A loop tyrosine, together with a loop phenylalanine, a hydrophobic stretch of helix and two arginines, marked the binding site on sex-regulated protein janus-B of Drosophila melanogaster. All structures and binding effects described here were predicted by computation, and none is an experimental finding.

Target sequence: MKMFKSLRLLPHIVSPFQKCYSTDLISLVGVPRVKITKGQNRYLLVNIHTHGFTKYGRVIVRGADVDNHLAVFDSILEELEPEGICAKILGGGRILNEAENKKIKIYGTSRTFGGADHTRTRNILQAWTTYKDFKITVKQ

Starting 67-residue minibinder: QSFIAELFDRLEPLLQGPGGLEAAYDFLRAYKDRNPPRFRSEEPDNRAIDQLARQLRQRIEAARAAQ

Predicted complex (target, then binder):
Amino acid sequence: MKMFKSLRLLPHIVSPFQKCYSTDLISLVGVPRVKITKGQNRYLLVNIHTHGFTKYGRVIVRGADVDNHLAVFDSILEELEPEGICAKILGGGRILNEAENKKIKIYGTSRTFGGADHTRTRNILQAWTTYKDFKITVKQ
Amino acid sequence: QSFIAELFDRLEPLLQGPGGLEAAYDFLRAYKDRNPPRFRSEEPDNRAIDQLARQLRQRIEAARAAQ
């Protein structure tokens, strides 16, 4: 179960019952650290955790070719809610993934969620198998 | 960032790979054997590791019983 933006799950019901109650650490550990698309992404940097272990969350990167950062947030909730995983948005920005040239540029901010620490995002992408040999730059 | 978050990040690819539950459990057991608790056994980090190991074992046993 998840945190709320429960408007997406139950838009006509104002209810706190859809909270992240899971203590299933296997589900938390199994969330892929990186999901971005080829080309232009709006992205969010996200801390995910289970109820009762908020100190021991993981930081993940999620991006998509969408019109605004709220759409990225909605997709994150759809991914995590079935697992009962909570999310705290650490900020956002943009990722240009020129996969054909093995280059990634990380830049910008989110008006809705503020700016992410792009250096942290770069380090996460650089450690990810798909992007380990990419040139990844951050534009301030 | 935290020690436990880094351990969880090392376990994630094992869960996705062949024999995922068993691979992750074996790694975690070996890790515990080689890395005695940095703090007393009741520290939150040790509790999270022990809980994950217990959950993995339970899932493995449940999967075997279903066969």

In the starting model, binder helix 1 placed F8 against target V29 and R58, and D9 paired with target R33 and R58. Binder helix 3 covered target L25, I26, F53 and Y56.

Relative to the starting design, F39Y/Q51R/Q55N made a poorer predicted binder. Binder Q51 and Q55 had hydrogen-bonded to the target backbone at T23, and Q55 also at L25, whereas loop residue F39 had no stable contact. The variant could not be placed reliably, leaving the cause unresolved.

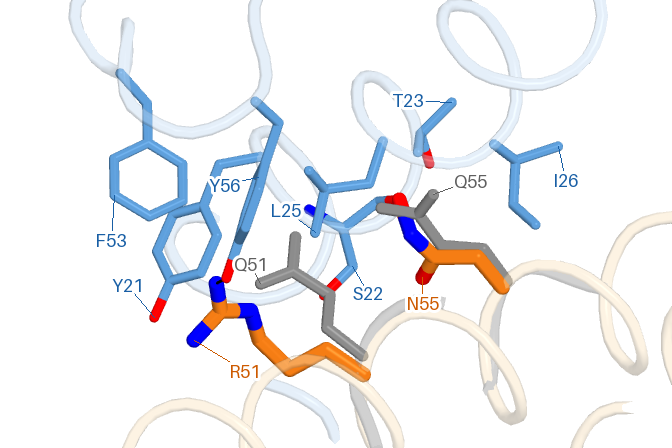
Q51R and Q55N near target T23, L25 and F53, with the earlier binder overlaid on the new pose (old side chains gray, new orange, target residues blue). Each close-up shows one of several predicted models, with close polar atoms joined by dashes; the text follows the consensus of the predictions, so the two can differ.

In the I49V/Q51N/L52M variant, predicted recognition of the target improved, and it became the best design so far. Binder M52 packed against target L25 and I26 as leucine had, while the shorter N51 lost the glutamine's contacts and position 49 stayed off the interface. Elsewhere, binder D45 gained a salt bridge to target K55, and binder R59 a hydrogen bond to target S27. The binder may have settled differently, but no single mutation could be credited.

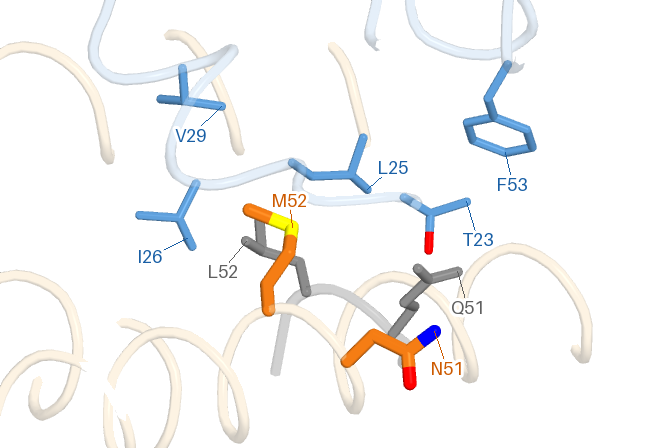
Q51N and L52M beside target T23, L25, I26 and F53.

D33A/E42N/Q55G was evaluated next, was predicted to bind more strongly, and was carried forward. Binder positions 33 and 42 made no stable contact, and glycine gave up the hydrogen bonds from Q55 to the target backbone. However, binder A48 now reached target F53, and binder N51 reached target D24. Removing a side chain may have let helix 3 sit closer, although that change was not tested alone.

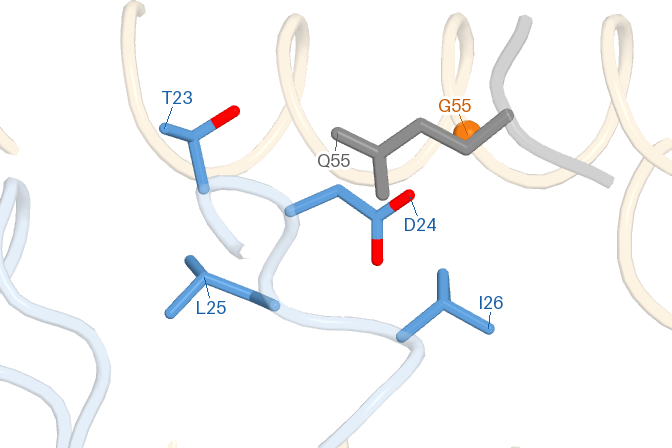
Q55G opposite target T23, D24, L25 and I26.

Carrying E12R/A48V/M52L, the binder was expected to attach less firmly. Binder E12 had formed a salt bridge with target R58, and arginine put a like charge there instead, a plausible penalty despite its new hydrogen bond to the target V29 backbone. Binder V48 exchanged target F53 for L25, L52 kept the methionine's partners, and D9 lost its salt bridges.

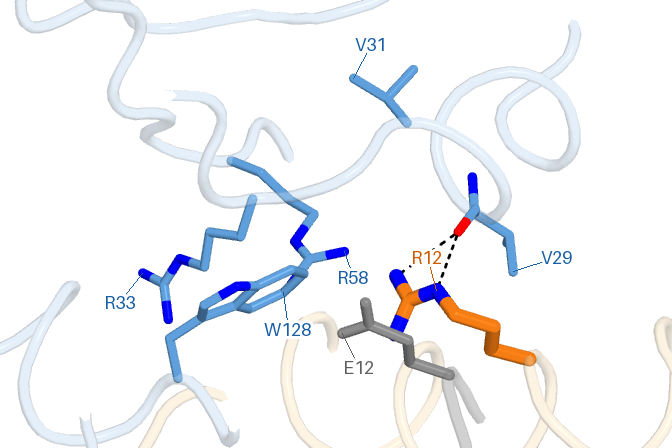
E12R near target V29, R33 and R58.

The N51V variant showed much poorer predicted binding. Binder N51 had lain against target D24 and F53 and hydrogen-bonded to the L25 backbone; with valine, no dependable complex emerged. Valine has no polar side-chain group and its branching suits helices poorly, either of which could explain the loss.

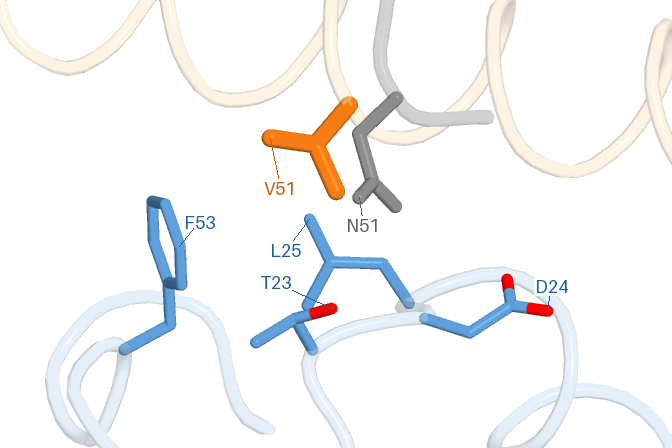
N51V among target T23, D24, L25 and F53.

Under F8I/L11F/L15W, modelled binding was far worse. Binder F8 had rested on target L25, L28, V29 and R58, with L15 on target V29 and L11 only grazing the surface. The variant's placement was uncertain, but shrinking the central residue while enlarging its neighbours may have spoiled the hydrophobic fit.

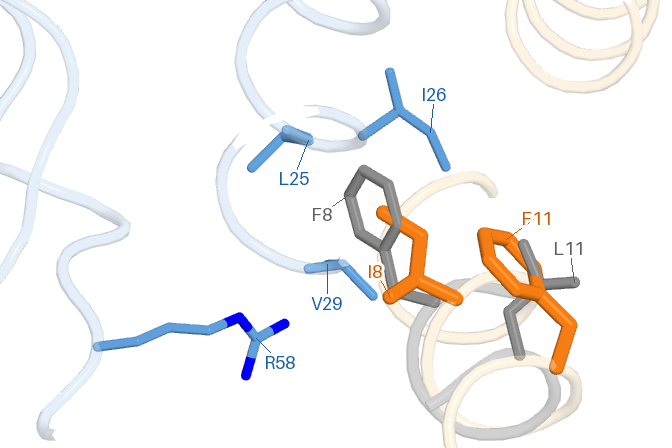
F8I and L11F near target L25, I26, V29 and R58, with the earlier binder overlaid on the new pose.

Relative to the best design so far, D9W/E12Q/D45I made a far poorer predicted binder. Binder W9 lost the salt bridges to target R33 and R58, and Q12 replaced its salt bridge to R58 with a hydrogen bond. Binder I45 still touched target Y56 but no longer hydrogen-bonded to it. Removing both acids facing the arginines probably contributed, though this could not be separated from D45I.

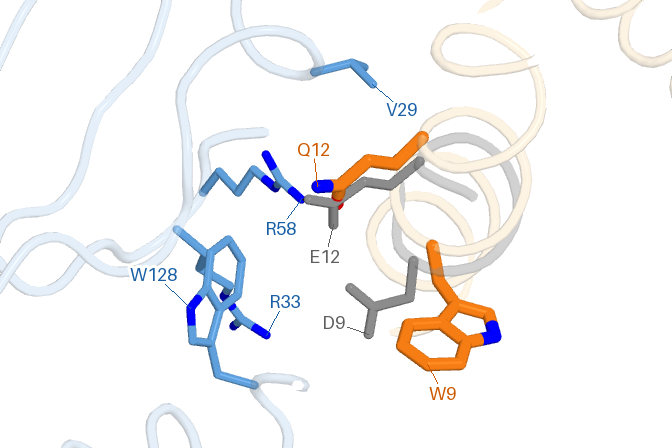
D9W and E12Q near target V29, R33, R58 and W128.

In the N42H/E43P/R47P variant, computed recognition was poorer. Binder positions 42 and 43 remained off the target, while P47 packed against target F53 and new contacts appeared at target M1 and F4. Binder P44 and D45, however, lost their hydrogen bonds to target Y56. The added prolines may have distorted the start of helix 3.

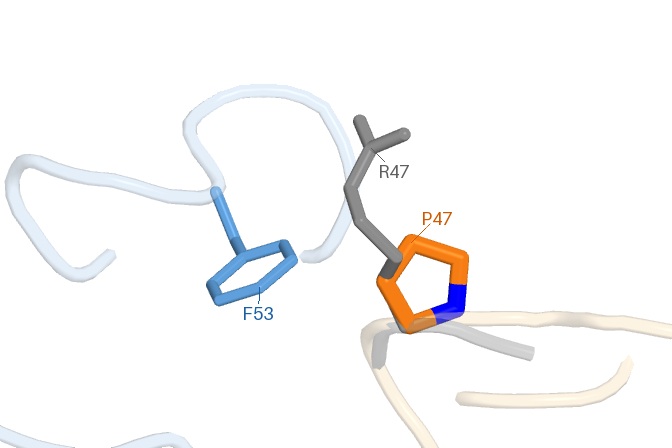
R47P beside target F53, with the earlier binder overlaid on the new pose.

On evaluation, R47F/N51I/M52W was predicted to bind far more weakly. Binder R47 had only brushed target F53, but N51 had bonded to the target backbone and M52 had covered target L25 and I26. No reliable arrangement was found. Isoleucine probably shared valine's drawbacks at position 51, and tryptophan may have been too bulky at 52.

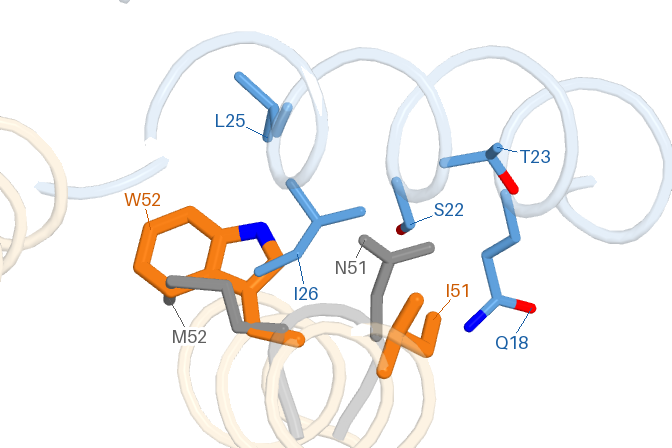
N51I and M52W near target T23, L25 and I26, with the earlier binder overlaid on the new pose.

Carrying E43P/D45E/M52A, the binder was expected to attach much less firmly. Binder E43 had made no stable contact, whereas D45 had bonded to target Y56. The new contacts could not be assigned, but alanine was plausibly too small to replace binder M52 against target L25 and I26, and proline may have constrained the loop.

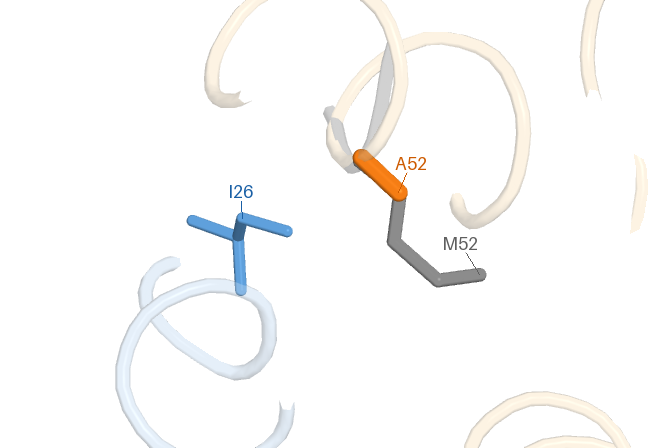
M52A beside target I26, with the earlier binder overlaid on the new pose.

The F8M/D45E/N51H variant showed essentially unchanged predicted binding and was not retained. Binder M8 kept target L28, V29 and R58 but lost L25, and E45 only skimmed target Y56. Binder H51 preserved the hydrogen bond to the target L25 backbone, consistent with a preference for a polar side chain there.

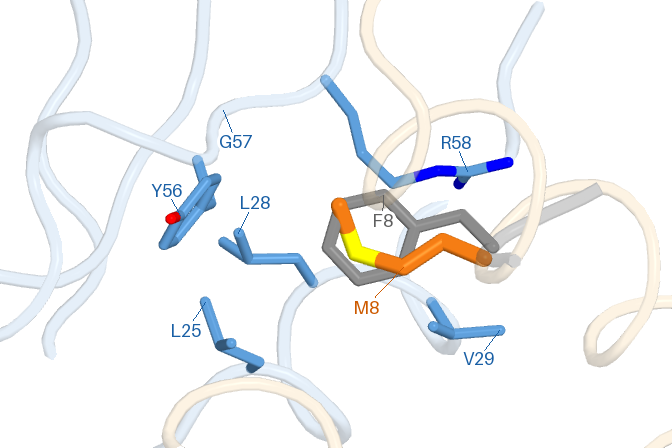
F8M among target L25, L28, V29, Y56 and R58.

Under D45E alone, predicted binding was better, and the mutation was kept. Binder E45 retained a backbone hydrogen bond to target Y56, but the aspartate's other hydrogen bond and its packing disappeared, as did the bond from binder P44. The contacts did not explain the gain.

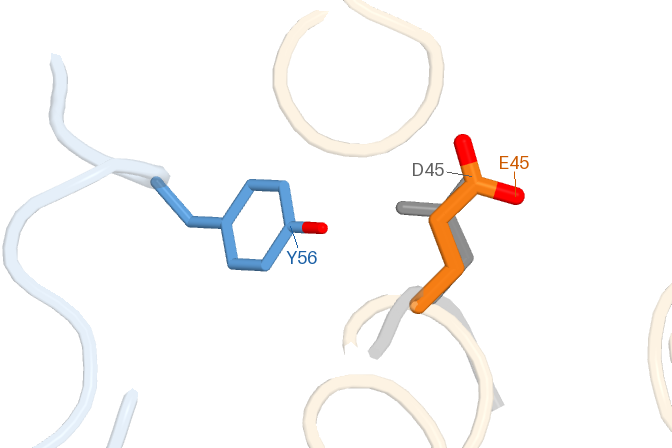
D45E beside target Y56.

Relative to the best design so far, S41A made a roughly equivalent predicted binder and was not adopted. Neither residue at this binder loop position held a target contact. Binder D9 lost its salt bridges and E45 its bond to target Y56, suggesting that these interactions were dispensable here.

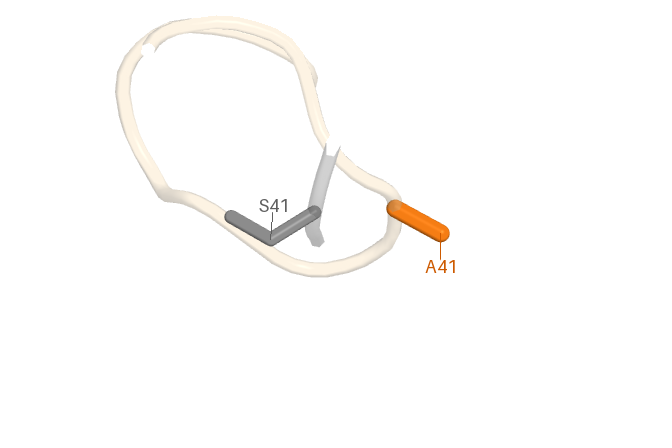
S41A, with no target residue close enough to show.

In the G19N/P36R/R54E variant, predicted recognition was about equal, and the mutations were not kept. None of these binder positions engaged the target before or after, which probably accounted for the tolerance. Binder E45 again lost its bond to target Y56 without evident cost.

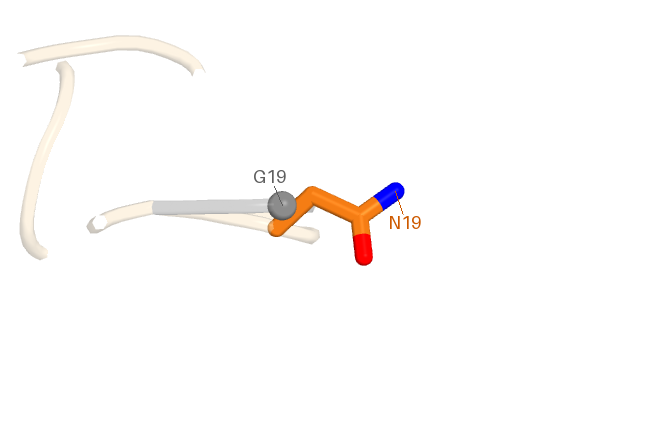
G19N, with no target residue near enough to draw.

The best design overall carried D33A/E42N/D45E/I49V/Q51N/L52M/Q55G. It was predicted to bind far better than the starting design, with moderate confidence in its interface.

Final sequence: QSFIAELFDRLEPLLQGPGGLEAAYDFLRAYKARNPPRFRSNEPENRAVDNMARGLRQRIEAARAAQ

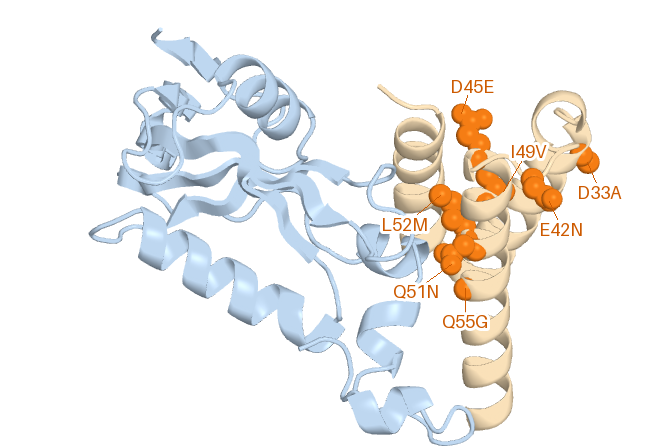
The final complex, with the target pale blue, the binder pale orange and side chains that differ from the start as orange spheres.

Taken together, the predictions favored hydrophobic coverage of target L25, I26, L28 and V29, supplied by binder F8, L15, M52 and L56. Methionine appeared tolerable at position 8, and the better designs had methionine at 52. Binder I4, P44, R47 and A48 covered target F53 and Y56, and glutamate outperformed aspartate at 45. Around this core, the favored binder had acids at 9 and 12 facing target R33 and R58, R59 facing target D24, a hydrogen-bonding asparagine or histidine at 51, and glycine at 55. The clearest change to avoid was valine at binder position 51. On evidence from combined mutations only, the predictions also disfavored isoleucine at 51, very small or very large residues at 52, bulky aromatics at 11 and 15, added prolines near the start of helix 3, and removal or reversal of the negative charge facing the target arginines.